# An antibody interface on a Post-SET domain-containing protein

The target was a Post-SET domain-containing protein from Solirubrobacterales, possibly a single domain of it. The site spanned a helix, the loop after it, and strands flanking a cysteine-rich loop.

Target sequence: MDDERAARIALNESRFRQINDKLREDLAKLPSEPEVVRFVCECGSNSCEGVIEVTLAEYEATRANSRRFLVLPRHDIAGVERIVASSPRYMVIEKRPDLGPLVDATDPRRHQH

Starting antibody Fv: VH: QVQLVQSGAEVKKPGSSVKVSCRASGGSINNDAISWVRQAPGQGLEWMGGINPLLGSTHYAQKFQGRVTITADASTSTAYMELSSLRSEDTAVYYCARLLVTAASRRGFSTIGMDYWGQGTLVTVSS VL: AIRMTQSPSSVSASVGDRVTITCRASQSIGKYLAWYQQKPGKAPKLLIYSASSLYSGVPSRFSGSGSGTDFTLTISSLQPEDFATYYCQQSYTVELTFGPGTKVDIK

This is the structural model for those sequences.
């Protein structure tokens, strides 16, 4: 996979992470946060319309690392990322280290602290 | 606290259109999803559609598809709902409401709840 | 679109009464259900979100329960300010739908 395609995939994943983190931010305004929440699949595919239902703890664990994204099962892309957690409902993928600067630069949590 | 302030009551003839505005006061709704809900006299609440600037999407209830247009103007923190080809059964109070957004699909949104509501705009359609 | 029904359509009650309102969805909606209170001439107010979570400023006498297709709103001890119409609303799909409402009146 060439570097331009790998970067486009990571930028697409980062866009969906930004959408999810805005949804997460709005939930924090509630007096009681829902235990389970629907987030959009953060995979690099433009054709994906999937959502993932996870606990807020599962979501926050993924956000703790800028190279990690929350995707539906089998939505990982070989050559650019590896699976670091898996279940019937979702996977956590991690971008290879050379994509780190790109996904760090687009991480909404990096600008918070 | 944010208040949603709607334009005033209107009297319209059948076949015409109406455009109701909804402006944020005491805060901003520039990136917030806004929904439109109507209530005919003595009747229940009916969702018409909504706009979400974050997802870049607008959705309409099937009943109103083709007759309703929902837009937003970020420079004035104002959302608009326009309903065309008015009939007498369109006589109702029209509310705007802010959505606490959740995902329904990657580009479709839903809500946890509508937490801020405008005061309502009465639209009367009569000949 | 998901159809929502409510029962009863109206109830007459006295201050201090326990009032129970039910809401049913035409298909499973998980816990994606909200409850609203509306007084005559006023916009609805959000009471309950996610089936059972109280919104800001809502008194603890209000509670919600249920998941899937069957949901309940309970007012444990009715107060004078609680005479209103109550609506459930499914929030599972893009096309949101409300129940027809339940009017709670003074006996």
């Amino acid at each position: 996979m060439d570097d331009e395609r790998a970067a486009r995939i990571a930028l697409n994943e980062s866009r969906f992470r930004q959408i999810n983190d805005k949804l997460r931010e709005d939930l924090a305004k509630l007096p009681s946060e829902p235990e389970v929440v629907r987030f959009v699949c953060e995979c690099g595919s433009n054709s994906c319309e999937g959502v993932i239902e996870v606990t807020l703890a599962e979501y926050e664990a993924t956000r703790a690392n800028s190279r990690r994204f929350l995707v539906l099962p089998r939505h990982d892309i070989a050559g650019v990322e590896r699976i670091v957690a898996s279940s019937p409902r979702y996977m956590v993928i991690e971008k290879r280290p050379d994509l780190g600067p790109l996904v760090d630069a687009t991480d909404p949590r990096r600008h918070q602290h | 606290q944010v208040q949603l302030v709607q334009s005033g009551a209107e009297v319209k003839k059948p076949g015409s259109s109406v455009k109701v505005s909804c402006r944020a006061s005491g805060g901003s709704i520039n990136n917030d999803a806004i929904s439109w809900v109507r209530q005919a006299p003595g009747q229940g609440l009916e969702w018409m559609g909504g706009i979400n600037p974050l997802l870049g999407s607008t959705h309409y209830a099937q009943k109103f598809q083709g007759r309703v247009t929902i837009t937003a103007d970020a420079s004035t923190s104002t959302a608009y709902m326009e309903l065309s080809s008015l009939r007498s059964e369109d006589t109702a109070v029209y509310y705007c409401a802010r959505l606490l957004v959740t995902a329904a699909s990657r580009r479709g949104f839903s809500t946890i709840g509508m937490d801020y509501w405008g005061q309502g705009t009465l639209v009367t359609v009569s000949s | 679109a998901i159809r929502m029904t409510q029962s009863p359509s109206s109830v007459s009650a006295s201050v201090g009464d326990r009032v129970t309102i039910t809401c049913r969805a035409s298909q499973s909606i998980g816990k994606y259900l909200a409850w609203y209170q509306q007084k005559p001439g006023k916009a609805p107010k959000l009471l309950i979100y996610s089936a059972s979570s109280l919104y800001s400023g809502v008194p603890s006498r209000f509670s919600g329960s249920g998941s899937g297709t069957d949901f309940t709103l309970t007012i444990s001890s009715l107060q004078p300010e609680d005479f209103a119409t109550y609506y459930c609303q499914q929030s599972y799909t893009v096309e949101l739908t409300f129940g027809p409402g339940t009017k709670v009146d003074i006996k």

Numbering runs sequentially along each chain, and antibody residues are labelled heavy-chain or light-chain. All structures and outcomes were computed, and none was confirmed by experiment. Each variant was built on, and compared with, the best design so far, called the working design.

## CDR-H3 and the neighboring light chain

Changing heavy-chain isoleucine 112 to arginine was disfavored by the calculation. The isoleucine had rested against target Leu27 and Leu30, whereas the arginine found no lasting partner and the antibody shifted. A charged side chain probably suited this hydrophobic patch poorly.

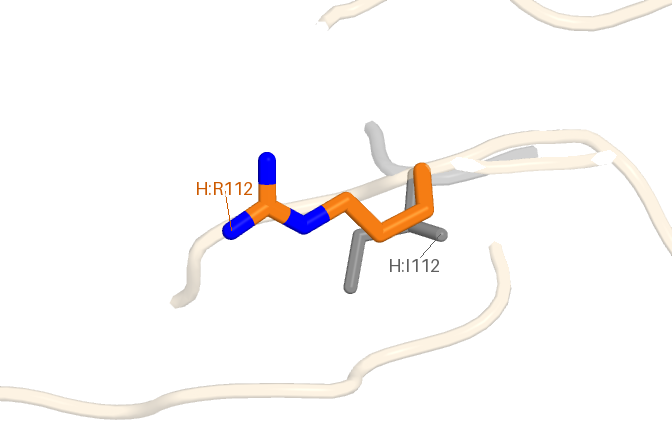
Heavy-chain isoleucine 112 (gray, old binder overlaid on the new pose) to arginine (orange), with no target residue, otherwise blue, close enough to draw. Only one of the repeated predictions is pictured each time, with dashes for its possible hydrogen bonds; the discussion ignores those that don't recur across predictions.

Heavy-chain arginine 106 to serine, with light-chain tyrosine 49 to phenylalanine and tyrosine 55 to glycine, came out behind in the prediction. The arginine had hydrogen-bonded to the backbone of target Cys41, Cys43, Ser45 and Cys48, while serine only grazed target Glu49. The light-chain changes removed a hydrogen bond to target Ser32 and some packing against Leu30, so the cost could not be assigned to one position.

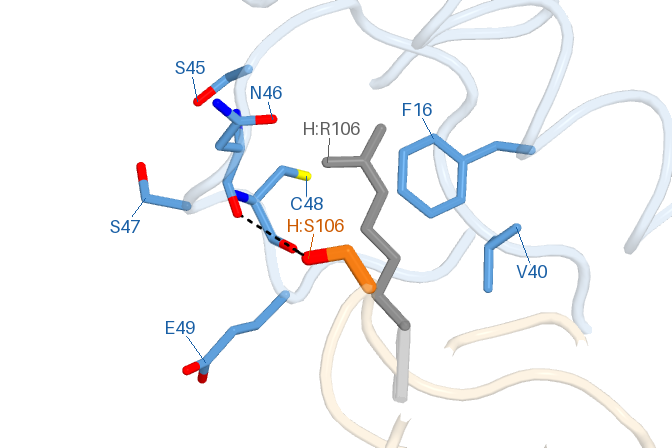
Heavy-chain arginine 106 to serine, near target Phe16, Val40, Cys48 and Glu49.

With light-chain tyrosine 32 to glycine, leucine 54 to tyrosine and serine 91 to tyrosine, the modelled interaction got weaker. Light-chain position 32 lost its contacts with target Arg38 and Glu53, and position 91 lost its backbone hydrogen bond to target Arg38. Position 54 remained peripheral. Heavy-chain Ala103 also lost contacts with target Arg38 and Phe39, suggesting a general loosening along that strand.

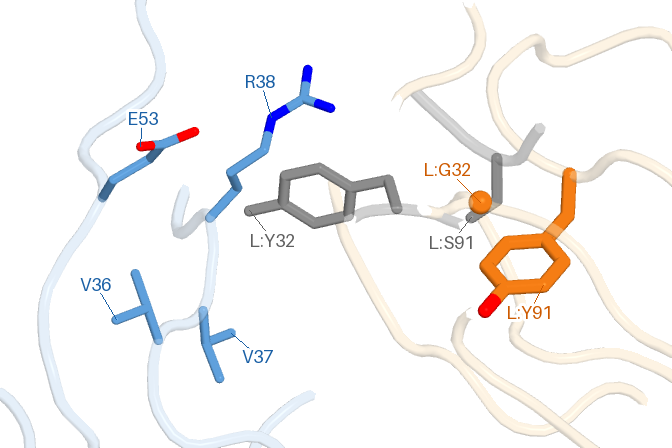
Light-chain tyrosine 32 to glycine and serine 91 to tyrosine, near target Val37, Arg38 and Glu53.

## The helix face and the cysteine-rich loop

Heavy-chain aspartate 32 to glutamate, with light-chain leucine 33 to phenylalanine, was favored by the calculation and became the working design. The aspartate had scarcely reached target Lys22. Glutamate, one carbon longer, formed salt bridges with target Lys22 and Lys29, despite lying near the like-charged Asp26. That reach plausibly helped, although an indirect contribution from light-chain Phe33, which made no steady contact, could not be excluded.

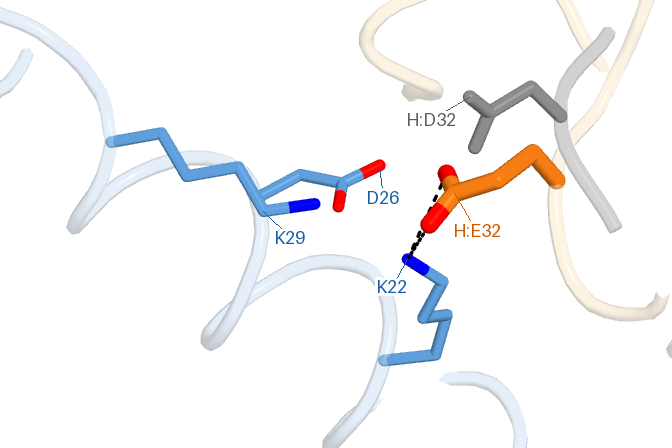
Heavy-chain aspartate 32 to glutamate, beside target Lys22, Asp26 and Lys29.

A variant combining heavy-chain arginine 106 to alanine with light-chain tyrosine 49 to phenylalanine was expected to be a much weaker binder. Alanine lost the hydrogen bonds to the target's cysteine-rich loop and the packing on its Phe16. Phenylalanine still touched target Leu30 and Pro31 but had no hydroxyl to offer Ser32. The arginine's larger network made it the likelier cause, though neither change was isolated.

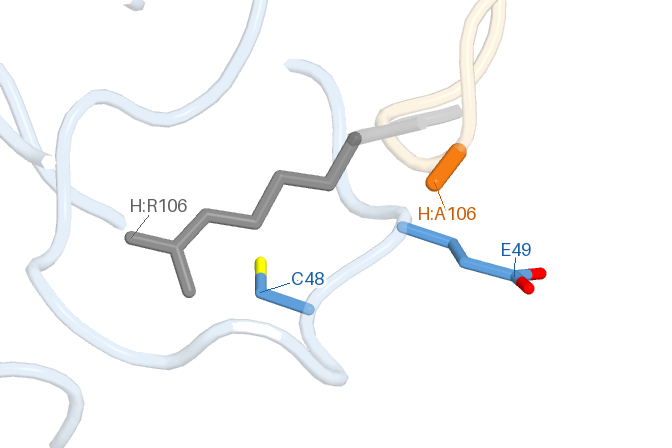
Heavy-chain arginine 106 to alanine, with the old binder overlaid, near target Cys48 and Glu49.

Heavy-chain leucine 99 to glutamate left the prediction about level and was not kept. The leucine had only brushed target Asp26, and the glutamate made no steady contact, so little seemed to be at stake.

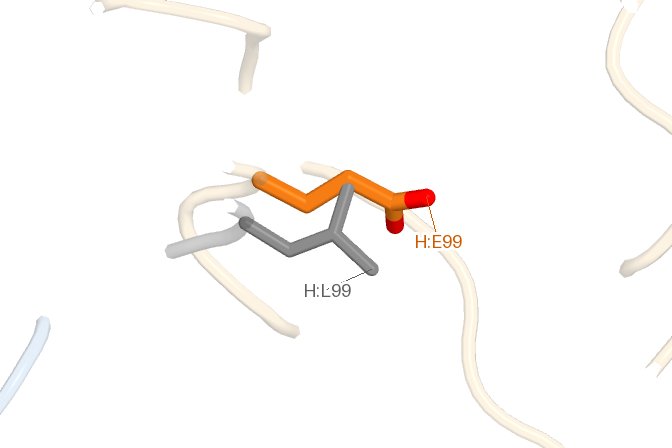
Heavy-chain leucine 99 to glutamate, with no target residue close enough to draw.

Changing heavy-chain leucine 55 to arginine, serine 105 to methionine and arginine 106 to methionine weakened the modelled interaction. Heavy-chain position 55 traded target Ile19 for Phe16 and brought a positive charge near target Arg15. Neither methionine made firm contact, and heavy-chain Arg107 lost its salt bridge to target Glu49. Methionine is long, but it lacks the hydrogen-bond donors that arginine had presented to the loop.

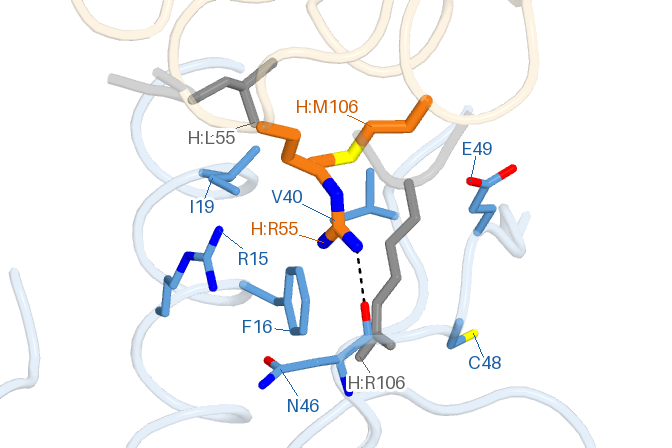
Heavy-chain arginine 106 to methionine and leucine 55 to arginine, near target Arg15, Phe16, Ile19 and Glu49.

Heavy-chain serine 57 to alanine and leucine 99 to glutamate, with light-chain leucine 96 to alanine, came out ahead in the prediction, and all three were carried forward. None of the new side chains steadily touched the target, so their own contacts did not explain the gain. Elsewhere, heavy-chain Leu55 gained packing on target Lys22, heavy-chain Leu100 on target Lys29, and heavy-chain Thr102 bonded to the backbone of target Arg38. Some packing on target Leu23 and Leu27 was lost.

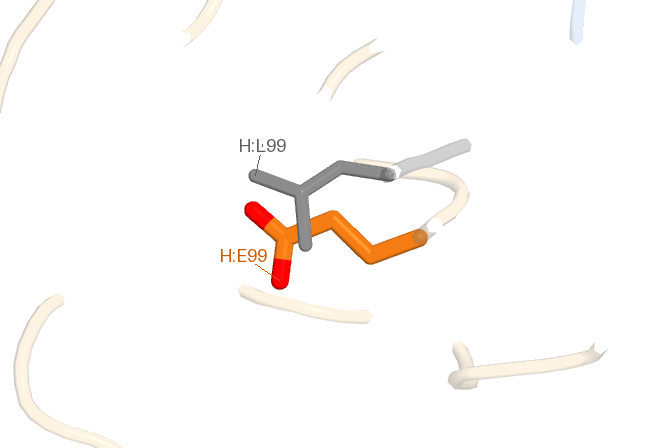
Heavy-chain leucine 99 to glutamate in the three-change variant, with no target residue close enough to draw.

Heavy-chain leucine 100 to valine strengthened the modelled interaction and entered the working design. Valine kept the contacts with target Lys29 and Leu30 and added Leu27, while heavy-chain Ile112 settled against target Leu30. The shorter, branched side chain may have fitted the end of the helix more closely.

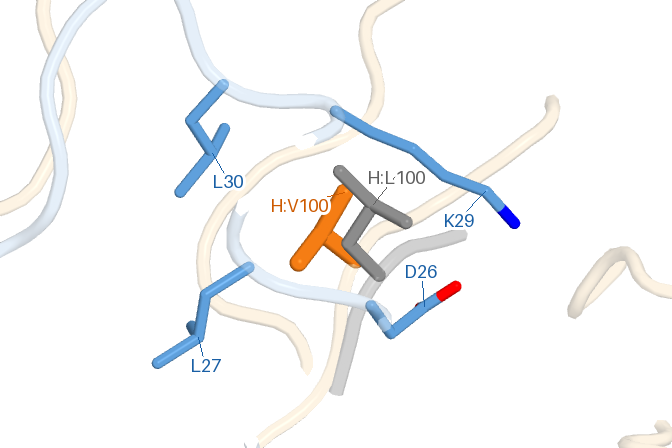
Heavy-chain leucine 100 to valine, among target Asp26, Leu27, Lys29 and Leu30.

## Around target Arg38

Light-chain tyrosine 32 to glutamine made no clear difference to the calculation and was set aside. Glutamine still lay against target Arg38 but gave up the packing and hydrogen bond with Glu53, which therefore appeared dispensable.

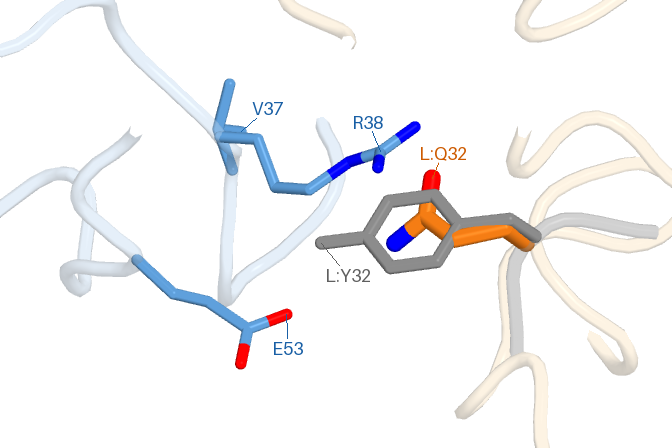
Light-chain tyrosine 32 to glutamine, near target Val37, Arg38 and Glu53.

Heavy-chain threonine 102 to glutamate also came out about even in the prediction, leaving the working design unchanged. Glutamate kept the hydrogen bond to the backbone of target Arg38 and added packing and a salt bridge with that residue. The cost of drawing charged groups out of water may have offset the new attraction.

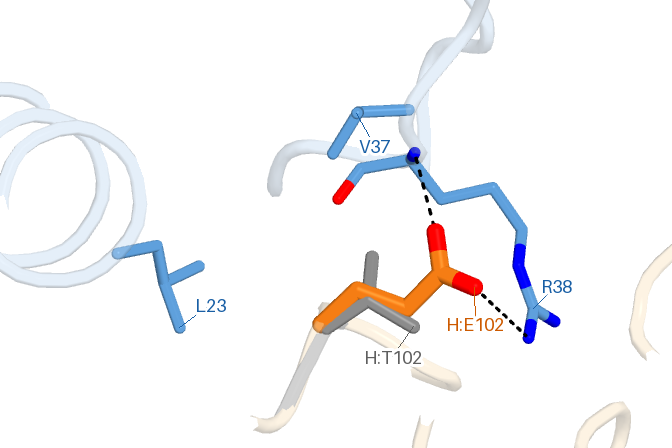
Heavy-chain threonine 102 to glutamate, near target Leu23, Val37 and Arg38.

## CDR-H2 and the rim of the site

Heavy-chain leucine 55 to valine and arginine 98 to glutamate, with light-chain serine 91 to alanine, gave a variant expected to be a weaker binder. The leucine had spanned target Ile19, Lys22 and Leu23, but valine reached only Ile19. Heavy-chain Glu98 lost the arginine's contact with target Lys29, despite its complementary charge. Light-chain Ala91 kept its backbone bond to target Arg38, so the heavy-chain changes seemed more likely responsible.

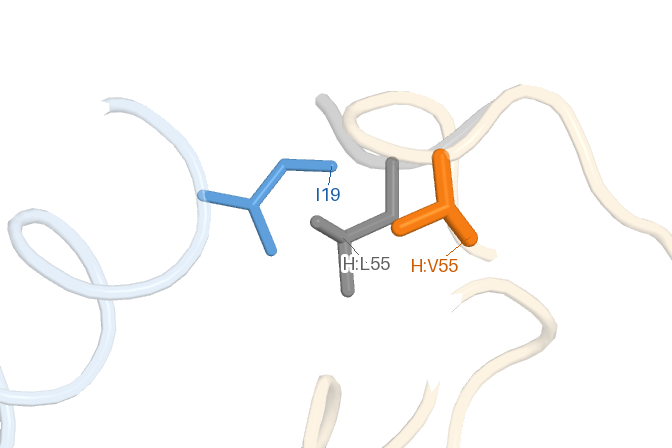
Heavy-chain leucine 55 to valine, with the old binder overlaid, beside target Ile19.

The calculation disfavored heavy-chain leucine 55 to phenylalanine combined with threonine 102 to glutamate. Phenylalanine, though larger, likewise touched only target Ile19, and the glutamate this time lost its hold on target Arg38. Because the glutamate alone had been neutral, the result pointed toward the phenylalanine, or the pairing. Shape apparently mattered here as well as hydrophobicity.

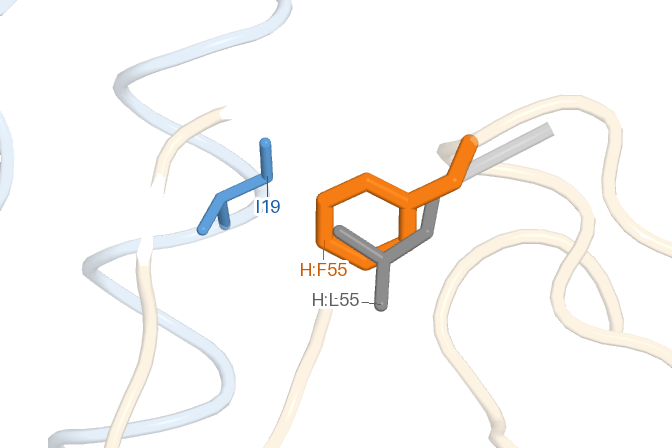
Heavy-chain leucine 55 to phenylalanine, with the old binder overlaid, beside target Ile19.

Light-chain tyrosine 55 to glutamine left the modelled interaction much as it was and was not adopted. Both side chains rested on target Pro31, a contact that seemed not to require an aromatic ring.

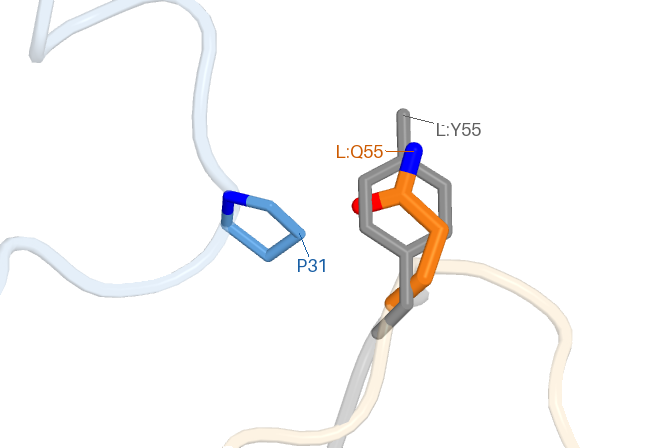
Light-chain tyrosine 55 to glutamine, beside target Pro31.

Heavy-chain leucine 54 to histidine with valine 101 to serine was roughly neutral in the prediction, and the working design stood. Heavy-chain position 54 kept its hydrogen bond to target Lys22, made through the antibody's backbone, and added packing. The serine, like the valine, only skimmed target Leu23 and Asp26.

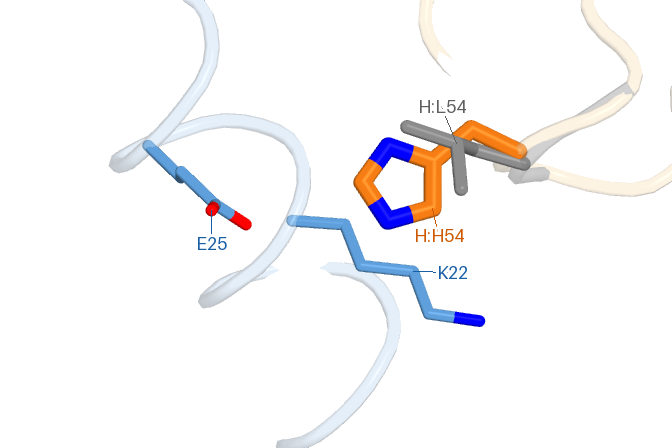
Heavy-chain leucine 54 to histidine, near target Lys22 and Glu25.

## CDR-H3 along the target strand

Heavy-chain serine 110 to arginine, with light-chain leucine 54 to phenylalanine, came out far behind in the prediction. The serine's hydrogen bond to target Arg38 vanished, the antibody shifted, and several contacts with the target helix were rearranged. Light-chain position 54 stayed marginal. A bulky positive group beside target Arg38 was the more plausible cause, though it was not tested alone.

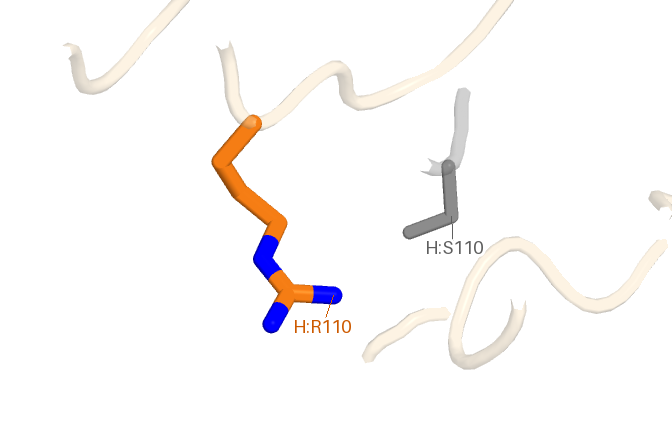
Heavy-chain serine 110 to arginine, with the old binder overlaid and no target residue close enough to draw.

Heavy-chain alanine 103 to serine was disfavored by the calculation. The backbone hydrogen bonds to target Arg38 and the packing on Phe39 survived, but packing on target Arg38 and Val40 did not. Even one added hydroxyl seemed to disturb this close, largely nonpolar fit.

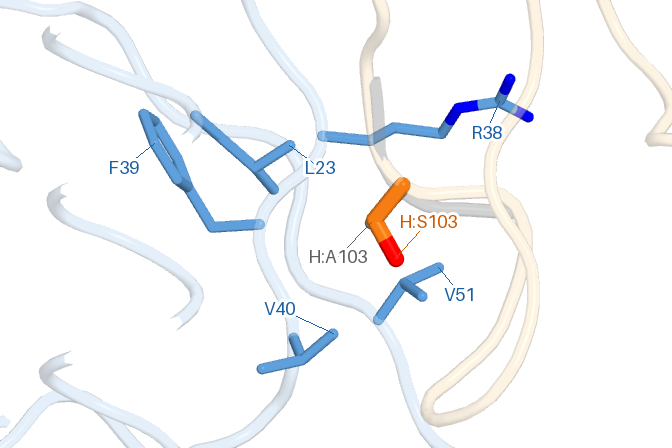
Heavy-chain alanine 103 to serine, near target Leu23, Arg38, Phe39 and Val40.

## The interface as a whole

The best design was the one completed by heavy-chain valine 100. It also carried heavy-chain Glu32, Ala57 and Glu99 and light-chain Phe33 and Ala96. It came out far ahead of the start in the prediction, with a confidently modelled interface.

Final design: VH: QVQLVQSGAEVKKPGSSVKVSCRASGGSINNEAISWVRQAPGQGLEWMGGINPLLGATHYAQKFQGRVTITADASTSTAYMELSSLRSEDTAVYYCAREVVTAASRRGFSTIGMDYWGQGTLVTVSS VL: AIRMTQSPSSVSASVGDRVTITCRASQSIGKYFAWYQQKPGKAPKLLIYSASSLYSGVPSRFSGSGSGTDFTLTISSLQPEDFATYYCQQSYTVEATFGPGTKVDIK

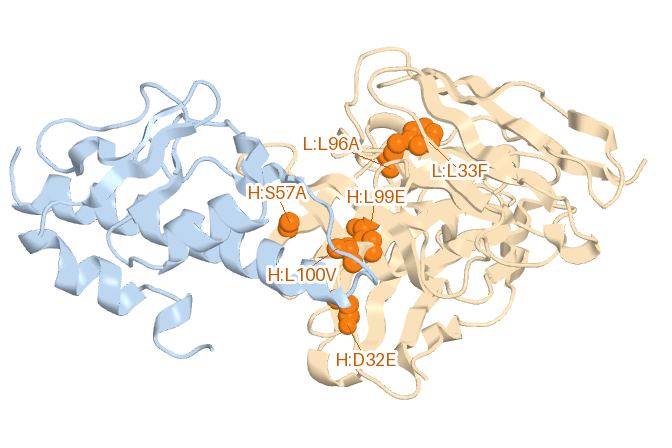
The final complex, with the target pale blue, the antibody pale orange and the changed side chains as orange spheres.

The predictions favored three areas of contact. At the target's cysteine-rich loop, heavy-chain Arg106 supplied a long hydrogen-bond donor, with heavy-chain Arg107 paired to target Glu49. Along the strand at target Arg38, they favored a small nonpolar heavy-chain Ala103 and a small polar heavy-chain Ser110, alongside backbone bonds from light-chain Ser91 and Tyr92. Along the helix and following loop, they favored aliphatic heavy-chain Leu55, Val100 and Ile112, with heavy-chain Glu32 reaching target Lys29 and light-chain Tyr49 bonding to target Ser32.

Glutamine was tolerated at light-chain positions 32 and 55, and an extra salt bridge to target Arg38 brought no predicted gain. The calculations argued against arginine at heavy-chain position 112 and serine at 103. They also disfavored every variant that replaced heavy-chain Leu55, Arg106 or Ser110, although those changes always came with others.